The chemical problem at this site on the molybdopterin converting factor from Sphingomonadales is that greasy and polar groups share one surface. A binder has to cover a helical patch of proline, leucine and alanine while accommodating the hydroxyls, carboxylates and backbone groups around it. Everything below is computed: the complexes are models, and the effects on binding are predicted from them rather than measured.

Target sequence: MPRRTWHPSEVELNQSLNVELCGKLADSYGGSVTLDISPSGLPVRELFEAVSSAYPLLAPILAGGRIRACVNETIVPDDAIIRQGDTAALFPPVSGG

Starting nanobody (VHH): QVQLQESGGGLVQAGGSLRLSCAASGYIDSSDVFAWYRQAPGKEREFVAAIGGRDRTVYADSVKGRFTISRDNAKNTVYLQMNSLKPEDTAVYYCAAPVERRGRVTVYWGQGTQVTVSS

Co-folded model of the target and the binder:
Amino acid sequence: MPRRTWHPSEVELNQSLNVELCGKLADSYGGSVTLDISPSGLPVRELFEAVSSAYPLLAPILAGGRIRACVNETIVPDDAIIRQGDTAALFPPVSGG
Amino acid sequence: QVQLQESGGGLVQAGGSLRLSCAASGYIDSSDVFAWYRQAPGKEREFVAAIGGRDRTVYADSVKGRFTISRDNAKNTVYLQMNSLKPEDTAVYYCAAPVERRGRVTVYWGQGTQVTVSS
């Protein structure tokens, strides 16, 4: 019975991350967008650049430094790593007074 | 596969104007978004302007009021009208097109066109 050699490329497929866009961030592309991410994940500090490049209508608001990222319902620092299966969301600052 | 070709760059005195063009070829969805970026020597590439569906436009704060992005869908061409140019606008300007297929986005870049604004 012949056996095929397994190819490594099928193990290291690029992965899709869904990013929720909250509040006014949803005006241009709707409430969510997707990014291709590597199997090793994506640092939060790179998330804003990746979204800006793929969805340029968001670039000015993301560049302002006011937008926060939430991963798995927790606000996270810039050096946190986002992986496939995580829930990622971007939101404007909460207006509270 | 998308190919982007910029043109219209050059040398201009401060206060002057230039119009950049970006011709797109290859498969293009009618709702595609186009953007202009620029990169000055020793600096990171930065966003300038984008145009999307129903000709919605956005601009970086540094160019708002001076630059205008527009498109001619019949020619698959995007324009950047640059007025009141300043020396800090000196950069290589790049056209970019993020193209979505099957839920994935690939960003295509042109080769760039040099804009030099002399004081």
């Amino acid at each position: 019975m012949p056996r095929r050699t397994w190819h490594p490329s099928e193990v290291e497929l690029n992965q899709s991350l869904n990013v929720e866009l909250c509040g006014k961030l949803a005006d241009s592309y709707g409430g969510s967008v997707t990014l291709d991410i590597s199997p090793s994940g994506l640092p939060v500090r790179e998330l804003f650049e990746a979204v800006s490049s793929a969805y340029p209508l968001l670039a000015p608001i993301l560049a302002g430094g006011r937008i926060r990222a939430c991963v798995n319902e927790t606000i996270v620092p810039d050096d946190a790593i986002i992986r496939q299966g995580d829930t990622a969301a971007l939101f404007p600052p909460v207006s509270g007074g | 596969q998308v190919q982007l070709q910029e043109s219209g760059g050059g040398l201009v005195q401060a206060g002057g104007s230039l119009r950049l063009s970006c011709a797109a070829s290859g498969y293009i969805d009618s709702s595609d978004v186009f953007a202009w970026y620029r990169q000055a020597p020793g600096k990171e590439r930065e966003f300038v302007a984008a145009i999307g569906g129903r000709d919605r436009t956005v601009y970086a704060d540094s160019v708002k009021g001076r630059f205008t992005i527009s498109r001619d869908n019949a020619k698959n061409t995007v324009y950047l009208q640059m007025n009141s140019l300043k020396p800090e606008d000196t950069a290589v300007y790049y056209c970019a097109a993020p193209v979505e297929r099957r839920g994935r986005v690939t960003v295509y870049w042109g080769q760039g066109t040099q804009v030099t604004v002399s004081s």

Numbering runs sequentially along each chain, not by an antibody scheme. In the starting model, binder Val33, Ala35, Phe47, Ala50 and Pro98 surround target Pro56. CDR2 reaches target Ser28, Leu57 and Pro60, while CDR3 also meets target Thr34, Asp36, Ala54 and Tyr55. Each design is made from and compared with the parent, meaning the best design so far.

With p.Ala35Asp + p.Arg56Ile, predicted affinity decreases sharply. In the parent, CDR1 Ala35 rests against target Pro56, and CDR2 Arg56 hydrogen-bonds to target Ser28. The variant has no reliable pose, so any explanation is inference: aspartate would put a charge against a nonpolar ring, and an isoleucine side chain cannot hydrogen-bond.

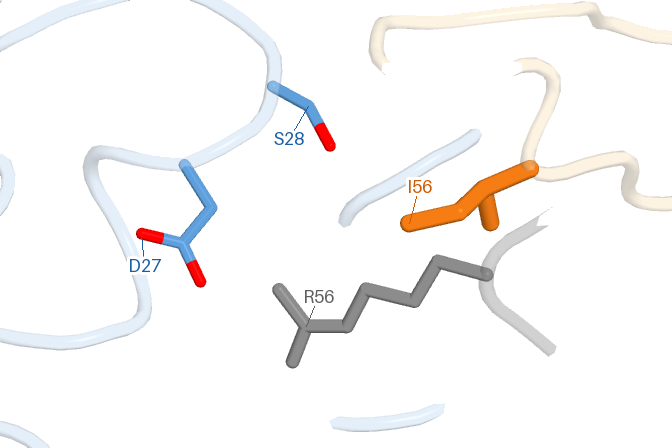
The p.Arg56Ile edit, with the old side chain gray, the new one orange, and target Asp27 and Ser28 blue. In every panel, a dashed line is a polar contact in that particular model; the text goes by what most predictions agree on, which may be fewer bonds.

For p.Gly52Val + p.Pro98Val + p.Val107Leu, the predicted effect is strongly negative. Parent Gly52 in CDR2 only grazes target Leu57. In CDR3, Pro98 lies against target Ala54 and Pro56, and Val107 brushes target Ser53 and Ala54. The added bulk may crowd the helix, but the variant cannot be placed well enough to tell.

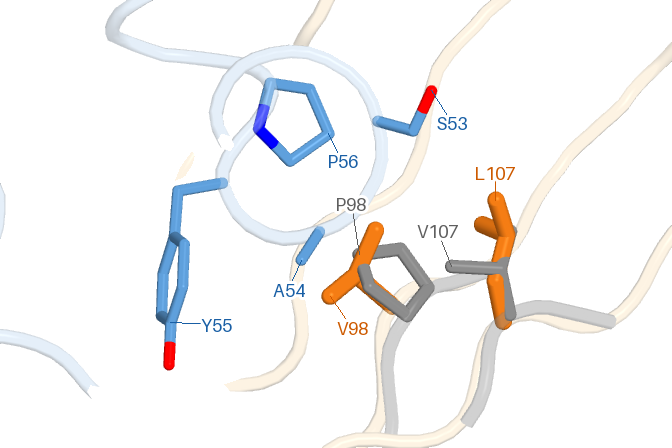
The p.Pro98Val + p.Val107Leu edits overlaid on the parent's pose, beside target Ser53 through Pro56.

The modelled interaction gets stronger with p.Gly52Gln + p.Pro98Ser. Binder Gln52 now lies against target Leu57, as does binder Arg56. Ser98 keeps the contact with target Pro56 and hydrogen-bonds to the backbone of target Ala54, plausibly because serine supplies donors that proline lacks. Either edit could be responsible, and both pass into the new parent.

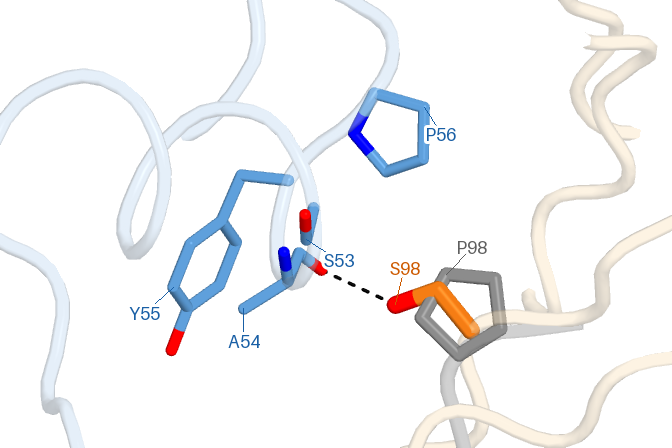
The p.Pro98Ser edit with target Ser53, Ala54, Tyr55 and Pro56.

After p.Val105Pro + p.Val107Leu, the modelled interaction gets much weaker. CDR3 Val105 covers target Ala54 and Tyr55 in the parent, where Val107 makes only glancing contact. No dependable complex emerges. Proline may distort the loop by restricting its backbone, although Leu107, also present in an earlier loss, could contribute.

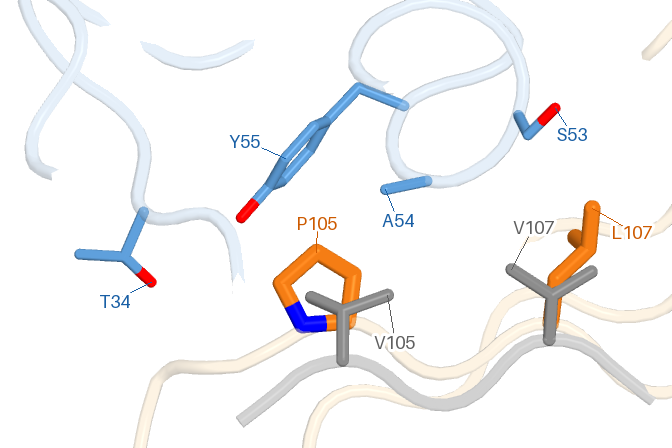
The p.Val105Pro + p.Val107Leu edits on the parent's pose, with target Thr34, Ser53, Ala54 and Tyr55.

The pair p.Arg56Glu + p.Tyr59His has a large negative predicted effect. Parent Arg56 lies along target Ser28 and Leu57, whereas CDR2 Tyr59 hardly reaches target Pro60. The new contacts are uncertain, but reversing a charge near target Asp27 could introduce repulsion.

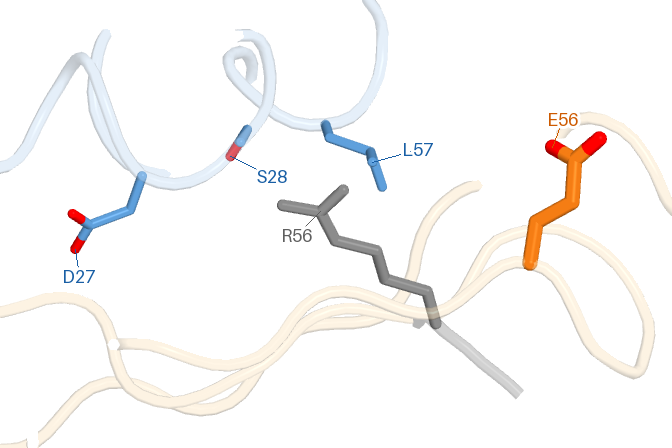
The p.Arg56Glu edit near target Asp27, Ser28 and Leu57.

Predicted affinity decreases steeply with p.Ala35Trp + p.Gly103Asp. The parent fits the methyl of Ala35 against target Pro56 and bonds the backbone of CDR3 Gly103 to target Thr34. An indole may be too large for the first spot, and aspartate may restrict the loop at the second. There is no trustworthy pose to check either idea.

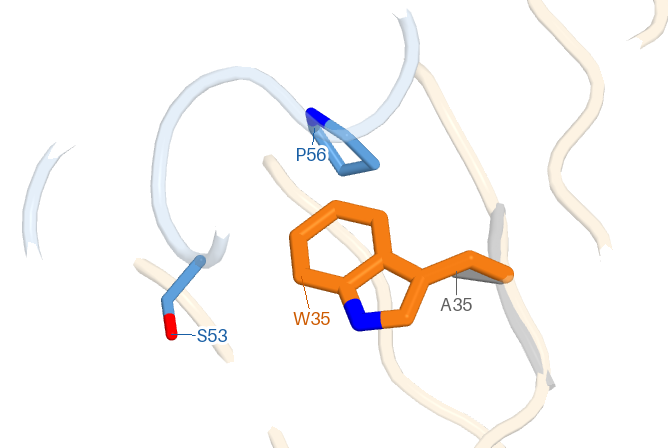
The p.Ala35Trp edit superimposed on the parent's pose, with target Ser53 and Pro56.

For p.Asp29Ser + p.Val33Asp, both in CDR1, the predicted effect is positive. Binder position 29 has no consistent target contact before or after. Val33 touches target Pro56 and Leu57, while Asp33 keeps the proline contact and both touches and hydrogen-bonds to target Tyr29. A carboxylate is a good partner for a phenolic hydroxyl, which may explain the gain, though the edits are not separated. Binder Ser98 also trades packing against target Pro56 for Ala54 and gains a bond to the backbone of target Ser53. Both edits carry forward.

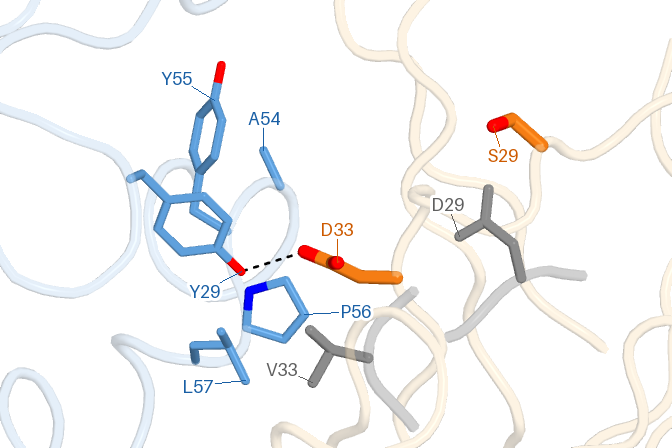
The p.Asp29Ser + p.Val33Asp edits with target Tyr29, Pro56 and Leu57.

With p.Asp33Trp + p.Gln52Ile, the modelled interaction gets far weaker. Tryptophan removes the carboxylate that bonds to target Tyr29, and isoleucine replaces a flexible side chain against target Leu57 with a branched one. Lost hydrogen bonding and crowding are both plausible, but the binding geometry is unresolved.

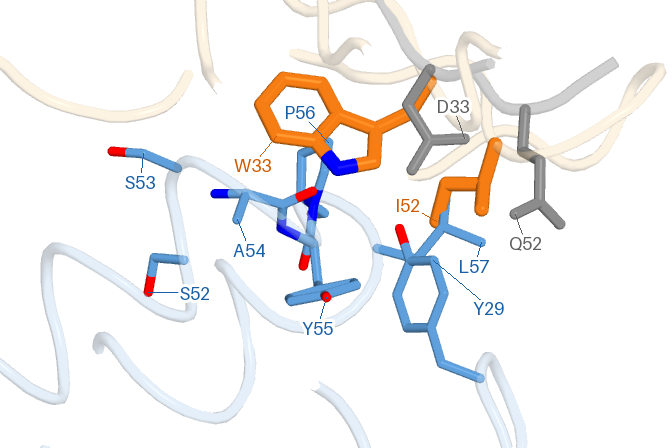
The p.Asp33Trp + p.Gln52Ile edits laid over the parent's pose, with target Tyr29 and Ser52 through Leu57.

The CDR3 combination p.Ser98Ile + p.Arg104Asn + p.Val107Lys greatly decreases predicted affinity. In the parent, Ser98 bonds to the target backbone, Arg104 forms a salt bridge with target Asp36, and Val107 now sits against target Ser53 and Ala54. No convincing pose results. Losing a hydroxyl, losing an ion pair or charging a packing position could each be costly.

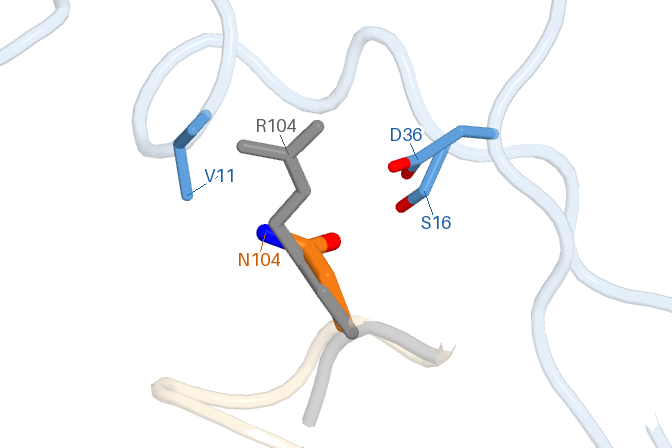
The p.Arg104Asn edit on the parent's pose, near target Val11, Ser16 and Asp36.

The predicted effect of p.Arg56Phe + p.Ser98Gly is strongly negative. Both parent residues hydrogen-bond to target backbone, Arg56 at Ser28 and Ser98 at Ser53 and Ala54. Neither replacement has a side-chain donor, a possible cause that the unreliable model cannot confirm.

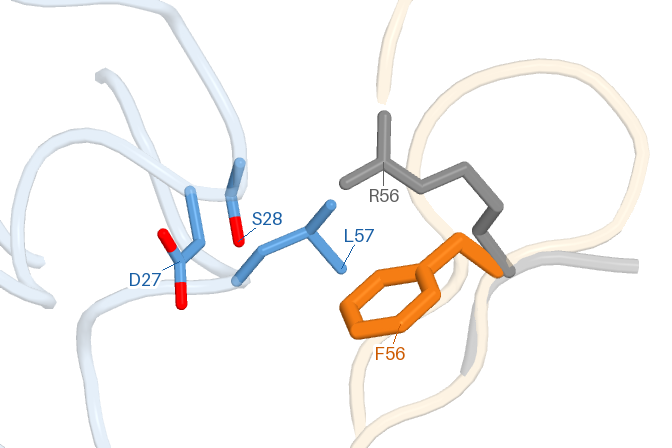
The p.Arg56Phe edit overlaid on the parent's pose, with target Asp27, Ser28 and Leu57.

With p.Asp33Ile + p.Tyr59Phe, predicted affinity decreases by a wide margin. Ile33 touches target Tyr29, Pro56 and Leu57 but loses aspartate's hydrogen bond, while Phe59 skims target Pro60 just as tyrosine does. The binder also shifts, pulling its Ala50, Gln52 and Arg56 out of their packing with target Pro56, Leu57 and Ser28, respectively. This suggests that the bond to Tyr29 helps position the binder in a way that nonpolar contact does not.

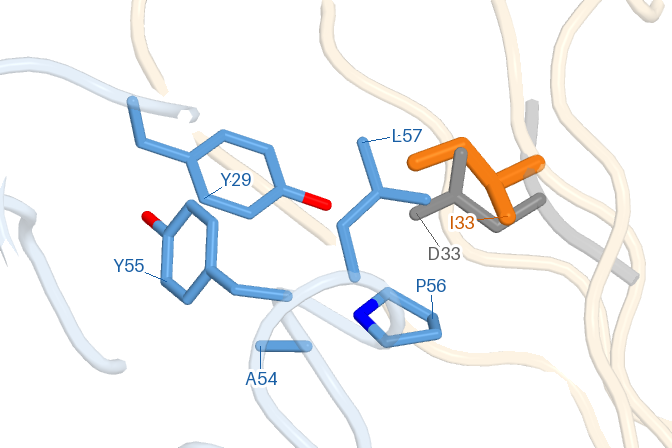
The p.Asp33Ile edit among target Tyr29, Pro56 and Leu57.

The modelled interaction gets much weaker after p.Asp33Glu + p.Arg56Ser. Glutamate retains the carboxylate that serves target Tyr29, on a longer arm, while serine is probably too short to span target Ser28 and Leu57 as arginine does. Without a credible pose, the blame cannot be divided.

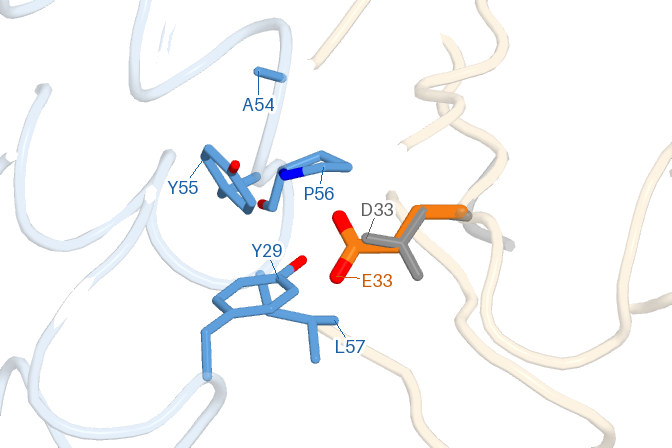
The p.Asp33Glu edit placed on the parent's pose, beside target Tyr29, Pro56 and Leu57.

For p.Asp33Glu + p.Arg56Tyr + p.Tyr59Leu, the predicted effect is negative. Glu33 preserves the bond to target Tyr29 and the packing with Tyr29 and Pro56, and binder Leu59 remains peripheral. Tyr56 keeps target Leu57 but loses both contact with and bonding to target Ser28, and binder Ser98 stops packing against target Ala54. Since glutamate can reproduce aspartate's contacts, the arginine edit is the likelier cause.

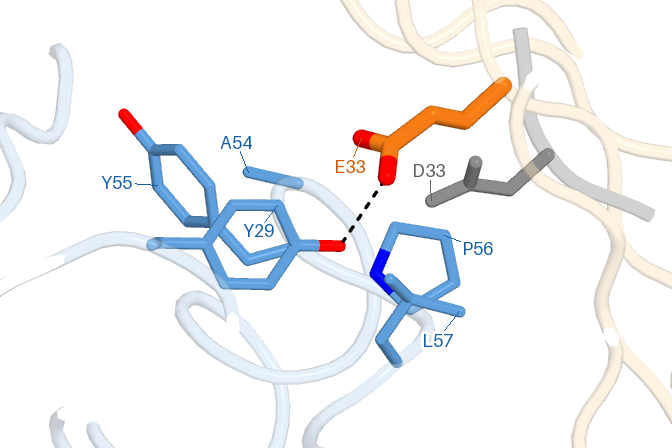
The p.Asp33Glu edit with target Tyr29 and Ala54 through Leu57.

Combining p.Ala35Val + p.Arg56Tyr decreases predicted affinity sharply. The model no longer settles on a pose, although it does with Tyr56 in the previous design. That hints that even valine is too bulky where binder Ala35 meets target Pro56, though the two designs differ elsewhere too.

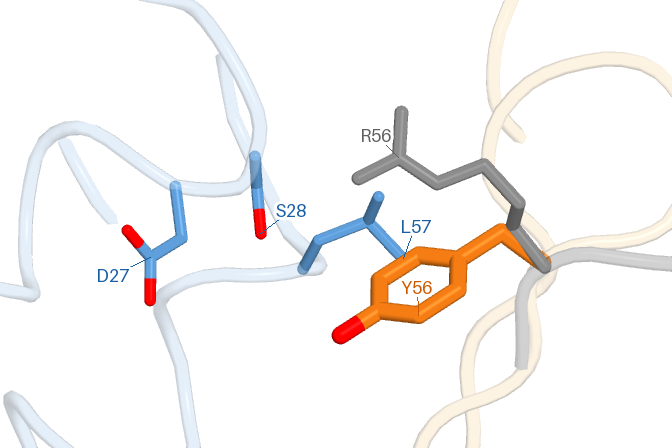
The p.Arg56Tyr edit on the parent's pose, next to target Asp27, Ser28 and Leu57.

With p.Arg56Tyr + p.Arg104His, the modelled interaction gets far weaker. The parent's arginines bond to the backbone of target Ser28 and pair with target Asp36, respectively. Histidine is shorter and mostly neutral, so the salt bridge probably goes along with the backbone bond, but the new contacts cannot be read reliably.

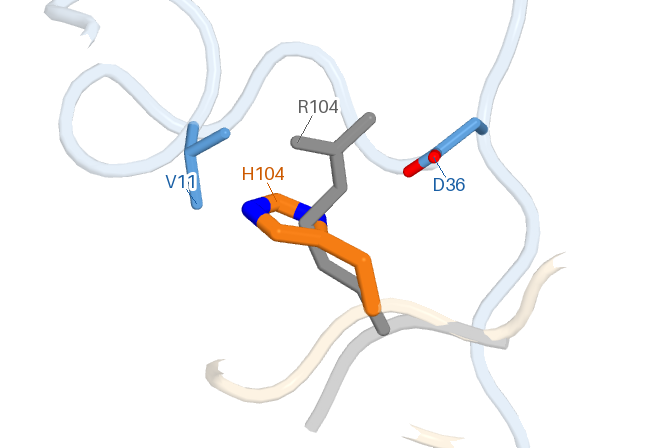
The p.Arg104His edit superimposed on the parent's pose, with target Val11 and Asp36.

The CDR2 pair p.Ala50Trp + p.Arg56Asn has a strongly negative predicted effect. Parent Ala50 sits against target Pro56, where tryptophan may not fit, and asparagine lacks arginine's charge and its reach toward target Ser28. Both readings rest on the parent, as the variant's placement is uncertain.

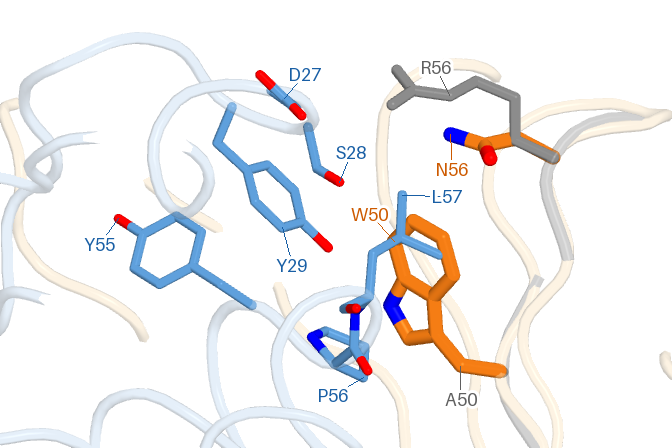
The p.Ala50Trp + p.Arg56Asn edits laid over the parent's pose, with target Ser28, Tyr29, Pro56 and Leu57.

With p.Gln52Gly + p.Arg54Gly + p.Val58Ala, all in CDR2, predicted affinity increases. Gly52 gives up most of glutamine's contact with target Leu57, and binder position 54 has no steady partner either way. Ala58 retains valine's contacts with target Leu57 and Pro60, while framework Phe47 gains contact with target Pro56. Smaller side chains may let the binder settle more closely, but the contacts do not clearly explain the gain or single out an edit. All three are kept.

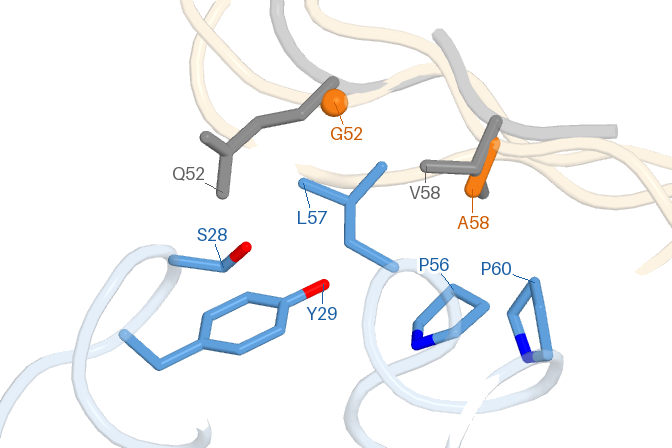
The p.Gln52Gly + p.Val58Ala edits with target Ser28, Tyr29, Pro56, Leu57 and Pro60.

That design is the best overall, with a confidently modelled interface and far higher predicted affinity than the start. With position 52 back to glycine, its net edits are p.Asp29Ser + p.Val33Asp + p.Arg54Gly + p.Val58Ala + p.Pro98Ser.

Final sequence: QVQLQESGGGLVQAGGSLRLSCAASGYISSSDDFAWYRQAPGKEREFVAAIGGGDRTAYADSVKGRFTISRDNAKNTVYLQMNSLKPEDTAVYYCAASVERRGRVTVYWGQGTQVTVSS

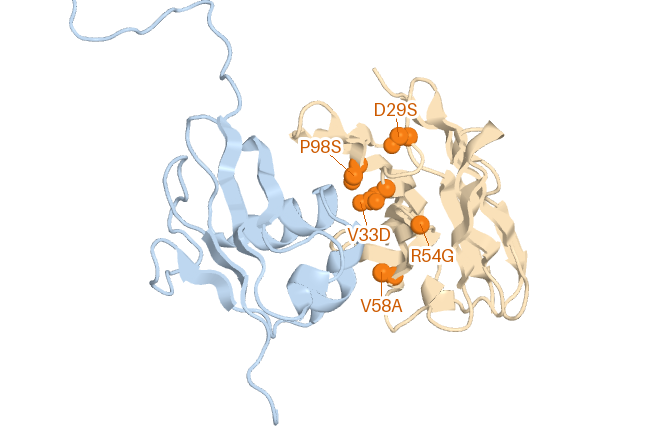
The whole final complex, with the target pale blue, the binder pale orange and side chains that differ from the start as orange spheres.

What the predictions favor against this target is a compact nonpolar centre with polar partners around it. In the centre, binder Ala35 and Ala50 cradle target Pro56, Phe47 covers target Pro56, Ala59 and Pro60, and an alanine at 58 suffices for target Leu57 and Pro60. Binder Val105 and Val107 lie along target Ser53 through Tyr55.

Around that, they favor aspartate at binder 33 for target Tyr29, serine at 98 for the backbone of target Ser53 and Ala54, and arginine at 56 to reach the backbone of target Ser28 while covering Leu57. Binder Arg104 and framework Arg45 pair with target Asp36 and Glu49, respectively. Binder Gly103 bonds through its backbone to target Thr34, and framework Tyr37 bonds to the backbone of target Ser52. None of the framework contacts is tested by an edit.

The predictions disfavor bulk at binder 35 and 50, charge at 35, hydrophobic replacements at 33 and 98, proline at 105, and giving up Arg56 or Arg104. Because every design changes several residues at once, these preferences are inferred from combinations, and the most consistent is that every design lacking Arg56 has lower predicted affinity than its parent.